User: The target is a single-stranded DNA-binding protein from Caudoviricetes.

Target sequence: MDVNRIEVEGNLTKDPELKTSKNGQSFAFITVCASYPKGKSPNVEWIPEFFDVTLFGADAEEICQYAKKGSRIWVSGMMRSTINQDTKVKYWSIIANNAHVLIKRGKKEASTAQQQPAPTVQQQIKQAQQAAAQAFNQPSPNDPDGLPF

Starting binder sequence: GSEEDDEEFERRYAALIAAVDALLDSEEENGGEFSDEAMDRFMNAMANFNEFREKRAKRLARRAASQ

Co-folded model of the target and the binder:
């Protein structure tokens, strides 16, 4: 049997919204931002990547109950793709089989102002959250729909 | 956007939700596994919905820039 497994830890891009199927089953659509470094020291640039995730059942309920925009979450599942027949553009999504809200303590440590010459784990978390907020946290002021995803 | 954009948005969103319903039905019918057909339908509905949202965002940005 082939292996298809992906694991992503990152920040939610907007408040999650719990949805219910016709039969009362829970699901949710979320997008997770995870940043990676590009370049060579000392000129490293942090690049955000965005992962669309579909959550089902208890995982959807947990994320929607405890997480909000900017929350640190972990997801695992399988990568699925499809190709638009007309444009030939490939769309990727994670179909989650597990997800958790991670309780972060980095904001409190960063606010206590411990400074270091190189980026700390706390500074990397803050930079990723800011990049995620800037990259896709700006719907048009004229876009009122607010729908998930 | 126009009323046609709002109607198209609602149509694509409804198709996505119907695809989730079918996906979850297939899991129940297949003993906890999603059928390949329902998963393909869901992935396509999601891709179609995302494509429309991106095009709509681009149209709104162009209108804002063309004063």
């Amino acid at each position: 049997m082939d292996v298809n497994r992906i694991e992503v830890e990152g920040n939610l891009t907007k408040d999650p919204e719990l949805k219910t199927s016709k039969n009362g089953q829970s699901f949710a659509f979320i997008t997770v931002c995870a940043s990676y470094p590009k370049g060579k020291s000392p000129n490293v640039e942090w690049i955000p990547e965005f992962f669309d995730v579909t959550l089902f059942g208890a995982d959807a309920e947990e994320i929607c109950q405890y997480a909000k925009k900017g929350s640190r979450i972990w997801v695992s599942g399988m990568m699925r793709s499809t190709i638009n027949q007309d444009t030939k553009v490939k769309y990727w999504s994670i179909i989650a089989n597990n997800a958790h809200v991670l309780i972060k303590r980095g904001k409190k440590e960063a606010s206590t102002a411990q400074q270091q010459p190189a980026p700390t784990v706390q500074q990397q978390i803050k930079q990723a959250q800011q990049a995620a907020a800037q990259a896709f946290n700006q719907p048009s002021p004229n876009d009122p729909d607010g729908l998930p995803f | 956007g126009s009323e046609e954009d709002d109607e198209e948005f609602e149509r694509r969103y409804a198709a996505l939700i119907a695809a989730v319903d079918a996906l979850l039905d297939s899991e129940e019918e297949n003993g906890g596994e999603f059928s390949d057909e329902a998963m393909d339908r869901f992935m396509n509905a999601m891709a179609n919905f995302n494509e429309f949202r991106e095009k709509r965002a681009k149209r709104l940005a162009r209108r804002a820039a063309s004063q």

Model: All structures and effects on binding here are computed estimates, and none has been tested experimentally.

User: The first step is V20Y/D21Q, with the starting binder as the reference. In its first helix, V20 rests against the target's F27 and F29, and D21 hydrogen-bonds to the backbone of the target's K22. What happens?

Model: The result is a large predicted loss, with no reliable bound arrangement. Tyrosine may be too bulky for valine's place against the aromatic rings, though the edits are not tested separately.

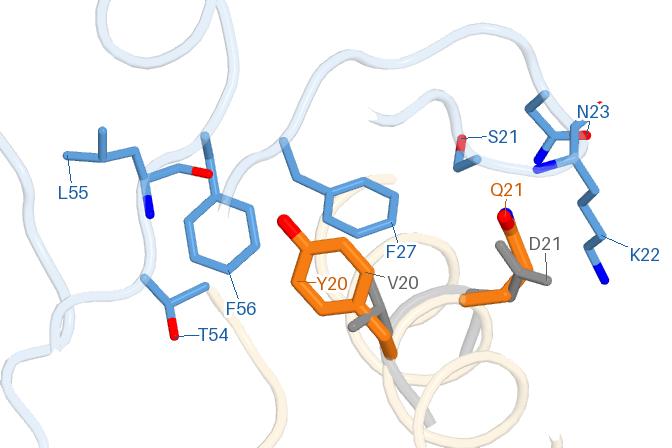
V20Y/D21Q is laid onto the reference's pose near target K22 and F27, with old side chains gray, new ones orange and target residues blue. Throughout, dashed lines are the polar contacts of just the one model drawn; some don't hold up in repeat predictions, and the text doesn't count them.

User: What about L24H/E28L? L24 lies against the target's Q25 and F56, while E28 grazes its N23.

Model: This is expected to hurt badly. The binder finds no convincing placement, perhaps because polar histidine replaces leucine poorly beside F56.

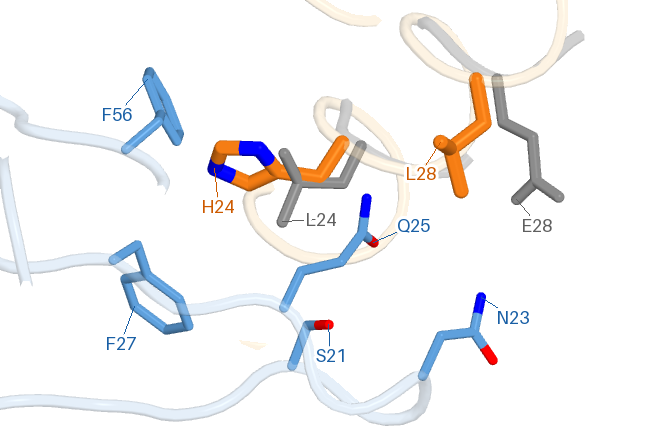
L24H/E28L is overlaid on the reference's pose near target N23, Q25 and F56.

User: In the second helix, A47 touches the target's Y91. How does A47M fare?

Model: It is predicted to strengthen binding and becomes the reference. Methionine keeps the Y91 contact and extends to the target's T82, I83 and N84. Its long, flexible side chain probably covers strand surface that alanine cannot reach.

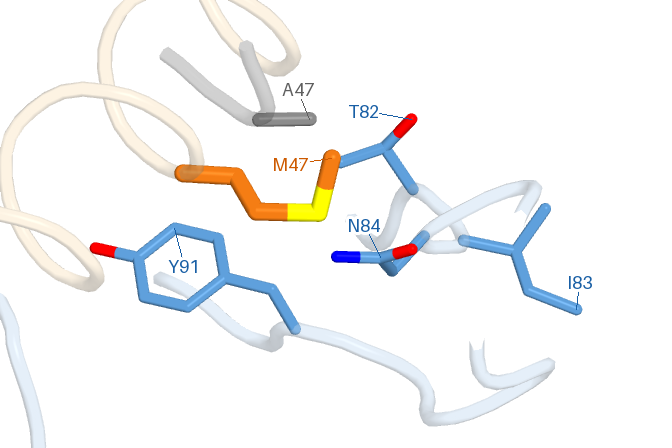
A47M is shown with target T82, I83, N84 and Y91.

User: Next is F49L/E51R. F49 has no persistent contact, and E51 hydrogen-bonds to the target's N84.

Model: That gives a predicted loss. L49 meets the target's F149, but R51 only brushes its N84 and T87, and binder E28 loses a hydrogen bond to target Q25. The missing bonds may contribute, as may the reversed charge.

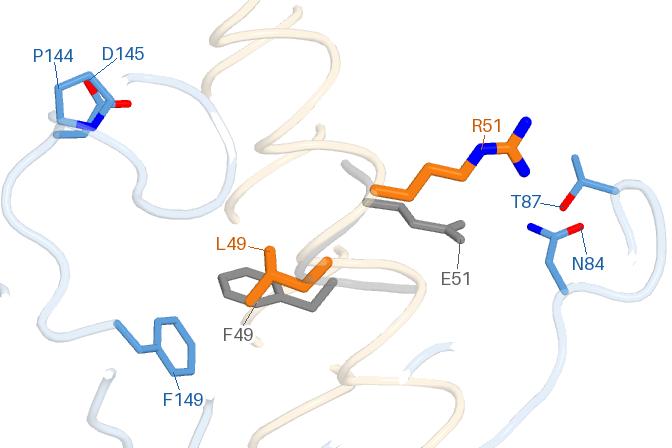
F49L/E51R is shown with target N84, T87 and F149.

User: And M46Q/K58V? M46 sits against the target's F29 and Y91, while K58 makes no lasting contact.

Model: The pair is expected to help and becomes the reference. In a shifted pose, Q46 stays against Y91 and hydrogen-bonds to the target's T54 and S93, while binder N50 gains a bond to target D52. Glutamine's amide can donate and accept hydrogen bonds, which plausibly suits those hydroxyls. V58 stays off the interface, though an indirect contribution remains possible.

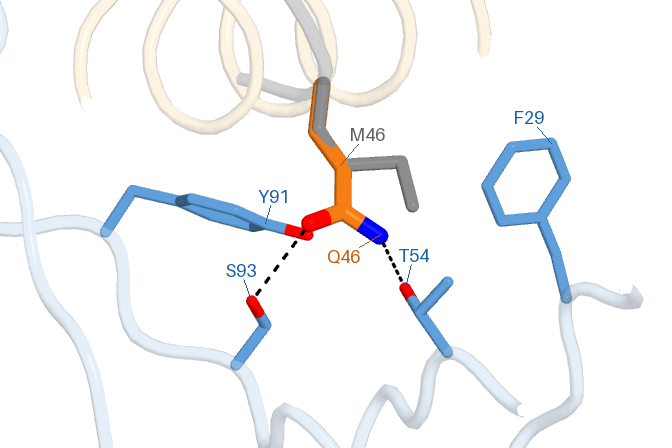
M46Q is shown with target F29, T54, Y91 and S93.

User: What does M43H/Q46H do? M43 covers the target's R80, S81, T82 and Y91, and Q46 bonds to its T54 and S93.

Model: It is predicted to weaken binding sharply. The pose moves, and H43 hydrogen-bonds to T82 and S93, but binder N44 loses its bond to T82. H46 merely rests on the target's F29. The rigid rings apparently cannot reproduce the earlier bonding pattern.

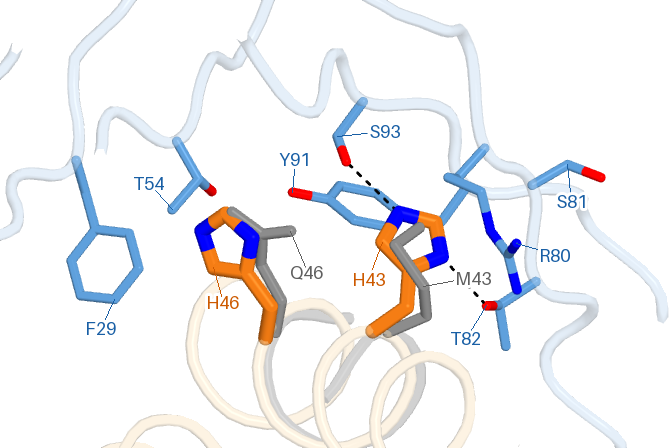
M43H/Q46H is shown with target F29, T54, T82 and S93.

User: Consider Y13D/L16F. Y13 hydrogen-bonds to the target's K19, and L16 leans on its F29.

Model: A large loss is predicted. D13 forms a salt bridge with K19, and F16 touches the target's F27 and F29. However, binder V20 and F42 lose F29, and binder F34 loses target F56. The larger ring at 16 may disturb the surrounding hydrophobic packing.

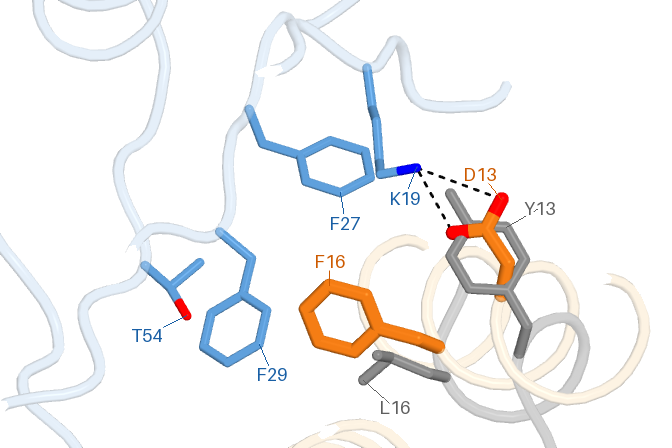
Y13D/L16F is shown with target K19, F27 and F29.

User: How about M39K/F42A? M39 contacts the target's R80 and I95, and F42 its F29, T54 and I95.

Model: This is expected to hurt severely, and no dependable complex emerges. Alanine removes a broad hydrophobic surface, while lysine brings positive charge toward R80. Either could be responsible.

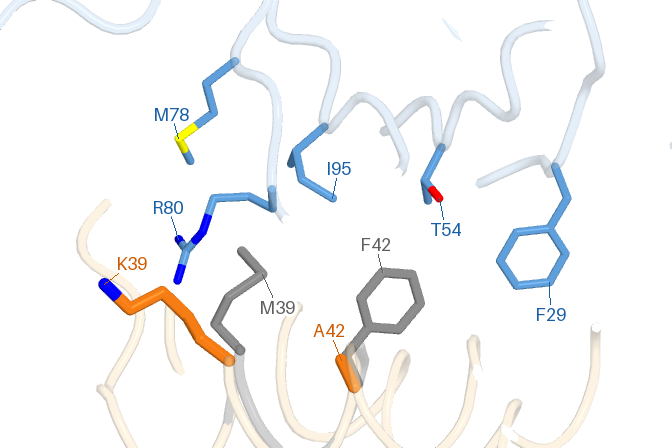
M39K/F42A is laid onto the reference's pose near target F29, T54, R80 and I95.

User: The next step is M39R/N44Q. M39 lies by the target's R80 and I95, and N44 hydrogen-bonds to its T82.

Model: The predicted loss is large, with the binder's position left uncertain. Like lysine, arginine at 39 could repel R80 and suit I95 poorly. The longer amide at 44 might also miss T82.

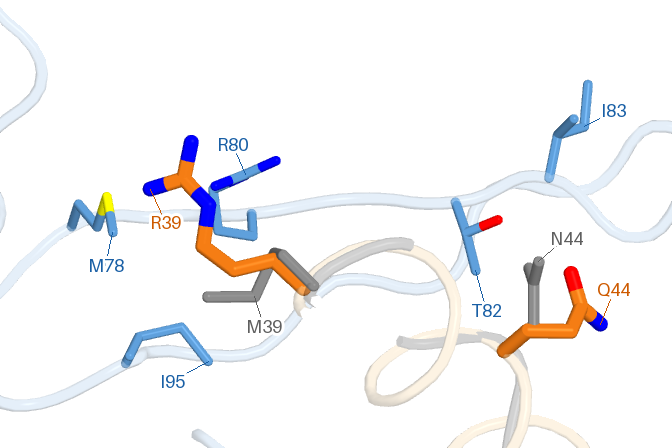
M39R/N44Q is overlaid on the reference's pose near target R80, T82 and I95.

User: What comes of I17V/V20A? Both old residues touch the target's F27, and V20 also meets its F29.

Model: They are predicted to weaken binding. The binder shifts, with A20 still against both rings but V17 only skimming them. Smaller side chains probably fill this hydrophobic patch less completely.

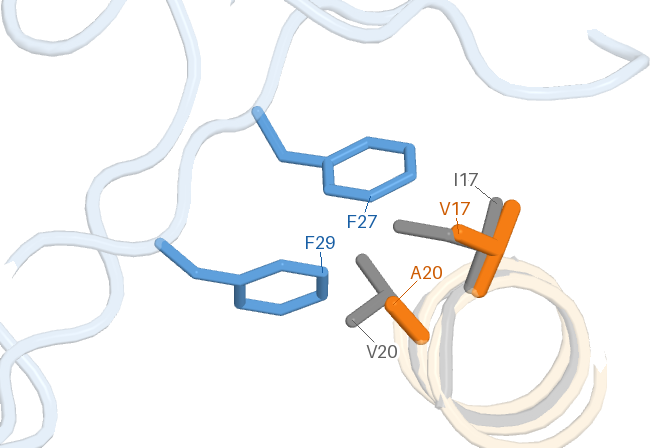
I17V/V20A is shown near target F27 and F29, with the old binder laid onto the new pose.

User: E28 makes only glancing contact with the target's N23. What about E28K?

Model: It brings a large predicted loss. K28 just brushes the target's Q25, so the contacts do not explain the result. An unfavorable charge near the loop carrying target K22 is one possibility.

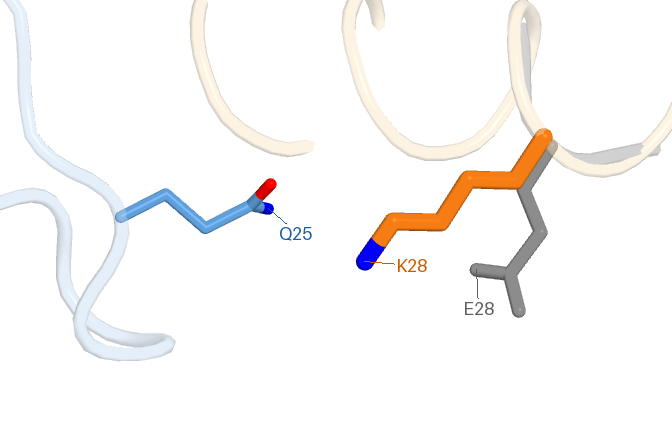
E28K is shown near target Q25, with the old binder laid onto the new pose.

User: Q46 bonds to the target's T54 and S93 and touches its Y91. How does Q46Y compare?

Model: It is expected to hurt substantially. Y46 lies against the target's F29 and S93 without either hydrogen bond. The pose changes, breaking binder Y13's bond to target K19 and binder D25's salt bridge to target K22. As with histidine, a ring seems ill suited to this site.

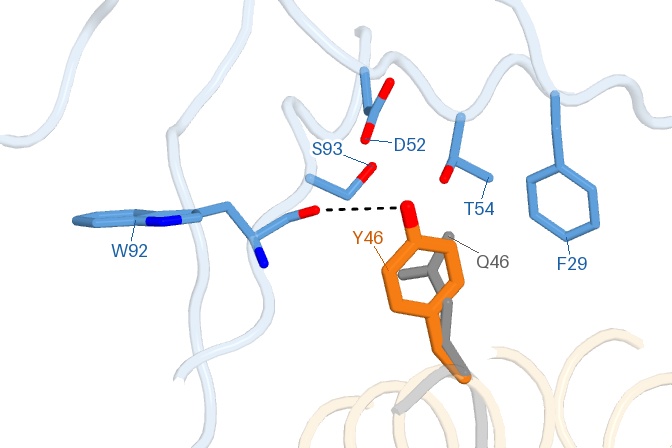
Q46Y is shown near target F29, T54 and S93, with the old binder laid onto the new pose.

User: Now I17P/M43R. I17 rests on the target's F27, and M43 spans its R80 to T82 and Y91.

Model: A steep loss is predicted, without a credible binding pose. Proline lacks the backbone hydrogen a helix needs and may distort it, while arginine adds positive charge beside R80.

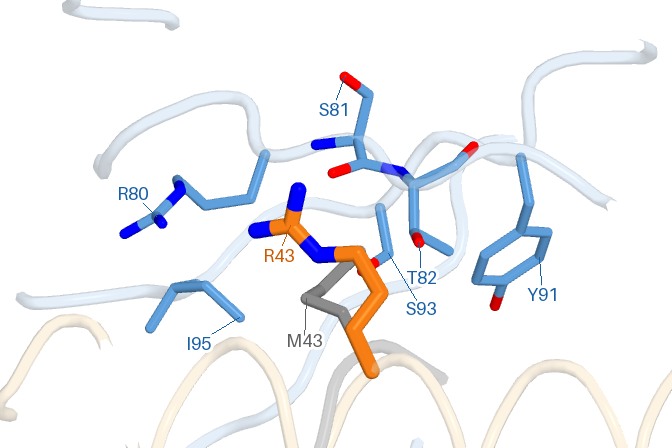
M43R is laid onto the reference's pose near target R80, T82 and Y91.

User: What of L16F/Q46F? L16 touches the target's F29, and Q46 bonds to its T54 and S93.

Model: This is predicted to weaken binding greatly, and the complex is no longer well defined. Phenylalanine cannot make glutamine's hydrogen bonds, and the added rings may crowd the area around F29.

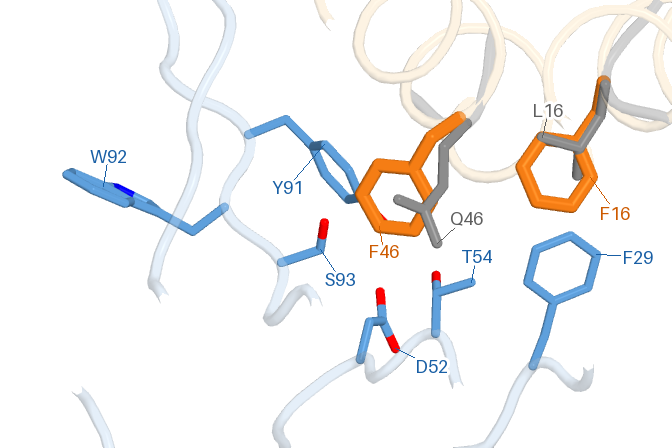
L16F/Q46F is overlaid on the reference's pose near target F29, T54 and S93.

User: And D40E/M47I? D40 grazes the target's R80, while M47 covers its T82, I83, N84 and Y91.

Model: The outcome is a large predicted loss, with no trustworthy placement. Isoleucine is hydrophobic but branches near the backbone, so it may lack methionine's reach and flexibility. D40E could also contribute.

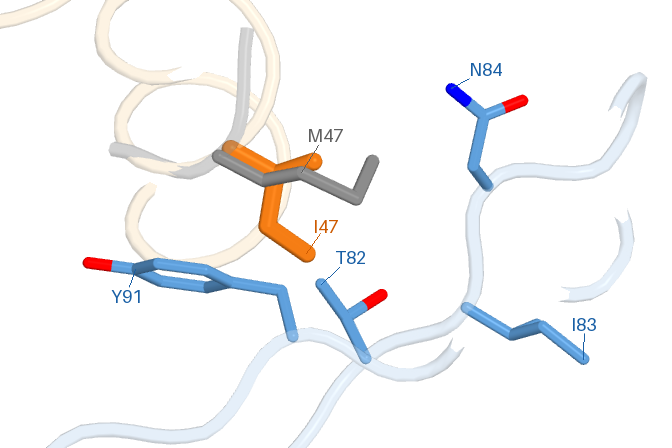
M47I is laid onto the reference's pose near target T82, I83, N84 and Y91.

User: How does V20I/M39Y do? V20 meets the target's F27 and F29, and M39 its R80 and I95.

Model: It is expected to hurt heavily, leaving no reliable pose. Both edits add bulk at existing contacts, suggesting that at least one site has little room to spare.

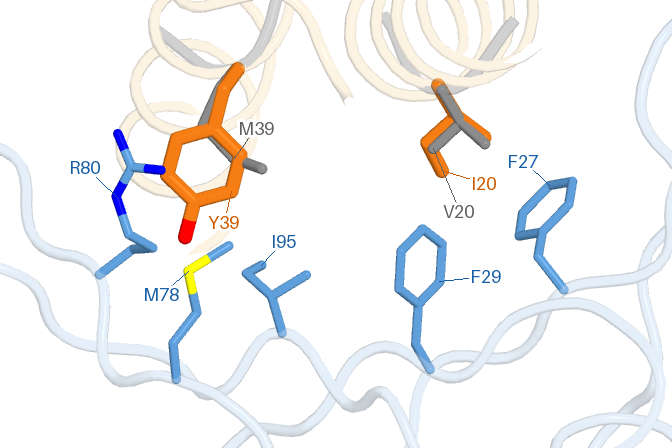
V20I/M39Y is overlaid on the reference's pose near target F27, F29, R80 and I95.

User: Take Y13L/M43H. Y13 bonds to the target's K19, and M43 lies across its R80 to T82 and Y91.

Model: Here the predicted loss is large. L13 has no lasting contact. H43 hydrogen-bonds to T82, target S93 and the R80 backbone, but binder N44 again loses T82, and binder F42 loses target F29. Histidine's bonds may come at its neighbors' expense, although losing the K19 bond could matter too.

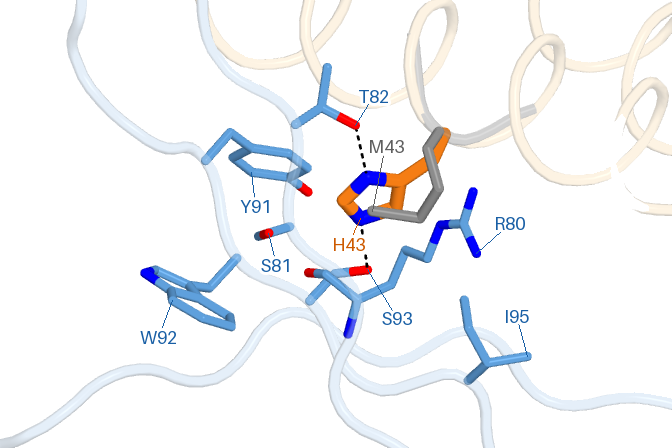
M43H is shown near target R80, T82 and S93, with the old binder laid onto the new pose.

User: What about D21Q/N44F? D21 bonds to the backbone of the target's K22, and N44 to its T82.

Model: The pair is predicted to weaken binding. Q21 keeps the backbone bond, but F44 hardly reaches T82, and in the shifted pose binder D25 loses its salt bridge to K22. Those missing polar links are a plausible cause. D21Q is tolerated better here than alongside V20Y, which casts suspicion on that tyrosine.

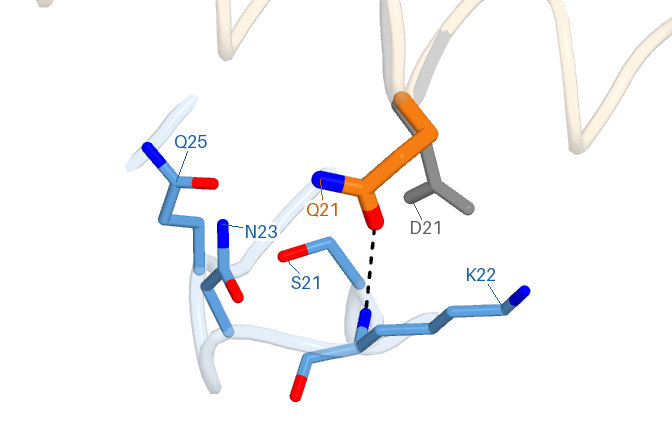
D21Q is shown near target S21, K22 and N23, with the old binder laid onto the new pose.

User: Then D36E/E51Q. D36 has no regular contact, and E51 hydrogen-bonds to the target's N84.

Model: This yields a predicted gain and becomes the reference. The pose adjusts, and E36 forms a salt bridge with the target's R80, presumably helped by glutamate's extra length. Q51 only brushes the target's N84 and Y91, so the old hydrogen bond appears dispensable. Neither edit is tested alone.

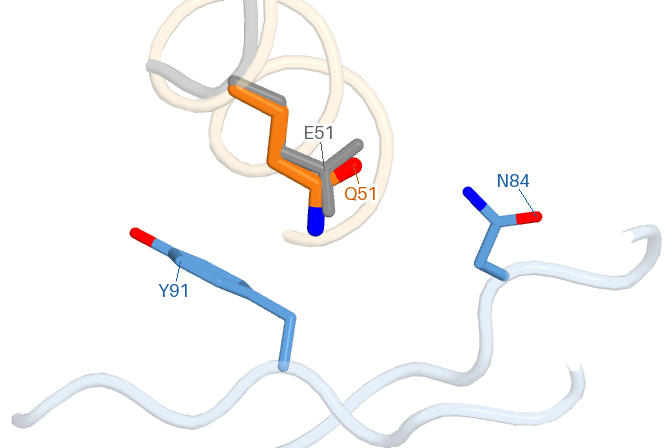
E51Q is shown near target N84 and Y91, with the old binder laid onto the new pose.

User: Which design is best overall, and what does this target want from a binder?

Model: The best carries D36E/M46Q/A47M/E51Q/K58V. It has a confidently modeled interface and a large predicted gain over the start.

Final binder sequence: GSEEDDEEFERRYAALIAAVDALLDSEEENGGEFSEEAMDRFMNAQMNFNQFREKRAVRLARRAASQ

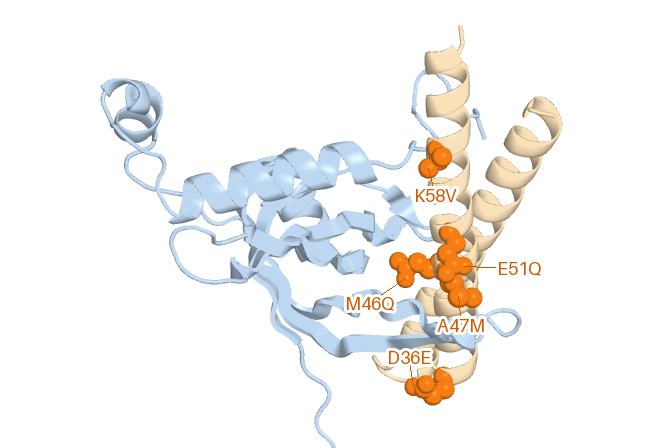
The final complex shows the target in pale blue, the binder in pale orange and the side chains changed from the start as orange spheres.

The predictions favor closely fitted hydrophobic side chains over the target's F27, F29, F56 and I95, supplied by binder L16, I17, V20, L24, F34, M39 and F42. Flexible methionines at binder 43 and 47 suit the target's surface from R80 to N84 and Y91, with the clearest evidence at 47.

Among polar contacts, they favor glutamine at binder 46 for the target's T54 and S93, supported by binder N44 at target T82 and binder N50 at target D52 and Y91. At the edges, binder Y13 bonds to target K19, and acidic side chains face basic ones: binder D21 and D25 at target K22, and binder E36 at target R80.

They disfavor rings at binder 46 and lysine at 28. On the weaker evidence of paired edits, also avoid positive charge or histidine facing the target's R80, proline within the first helix, and enlarging or shrinking the binder's hydrophobic side chains around the target's F27 and F29.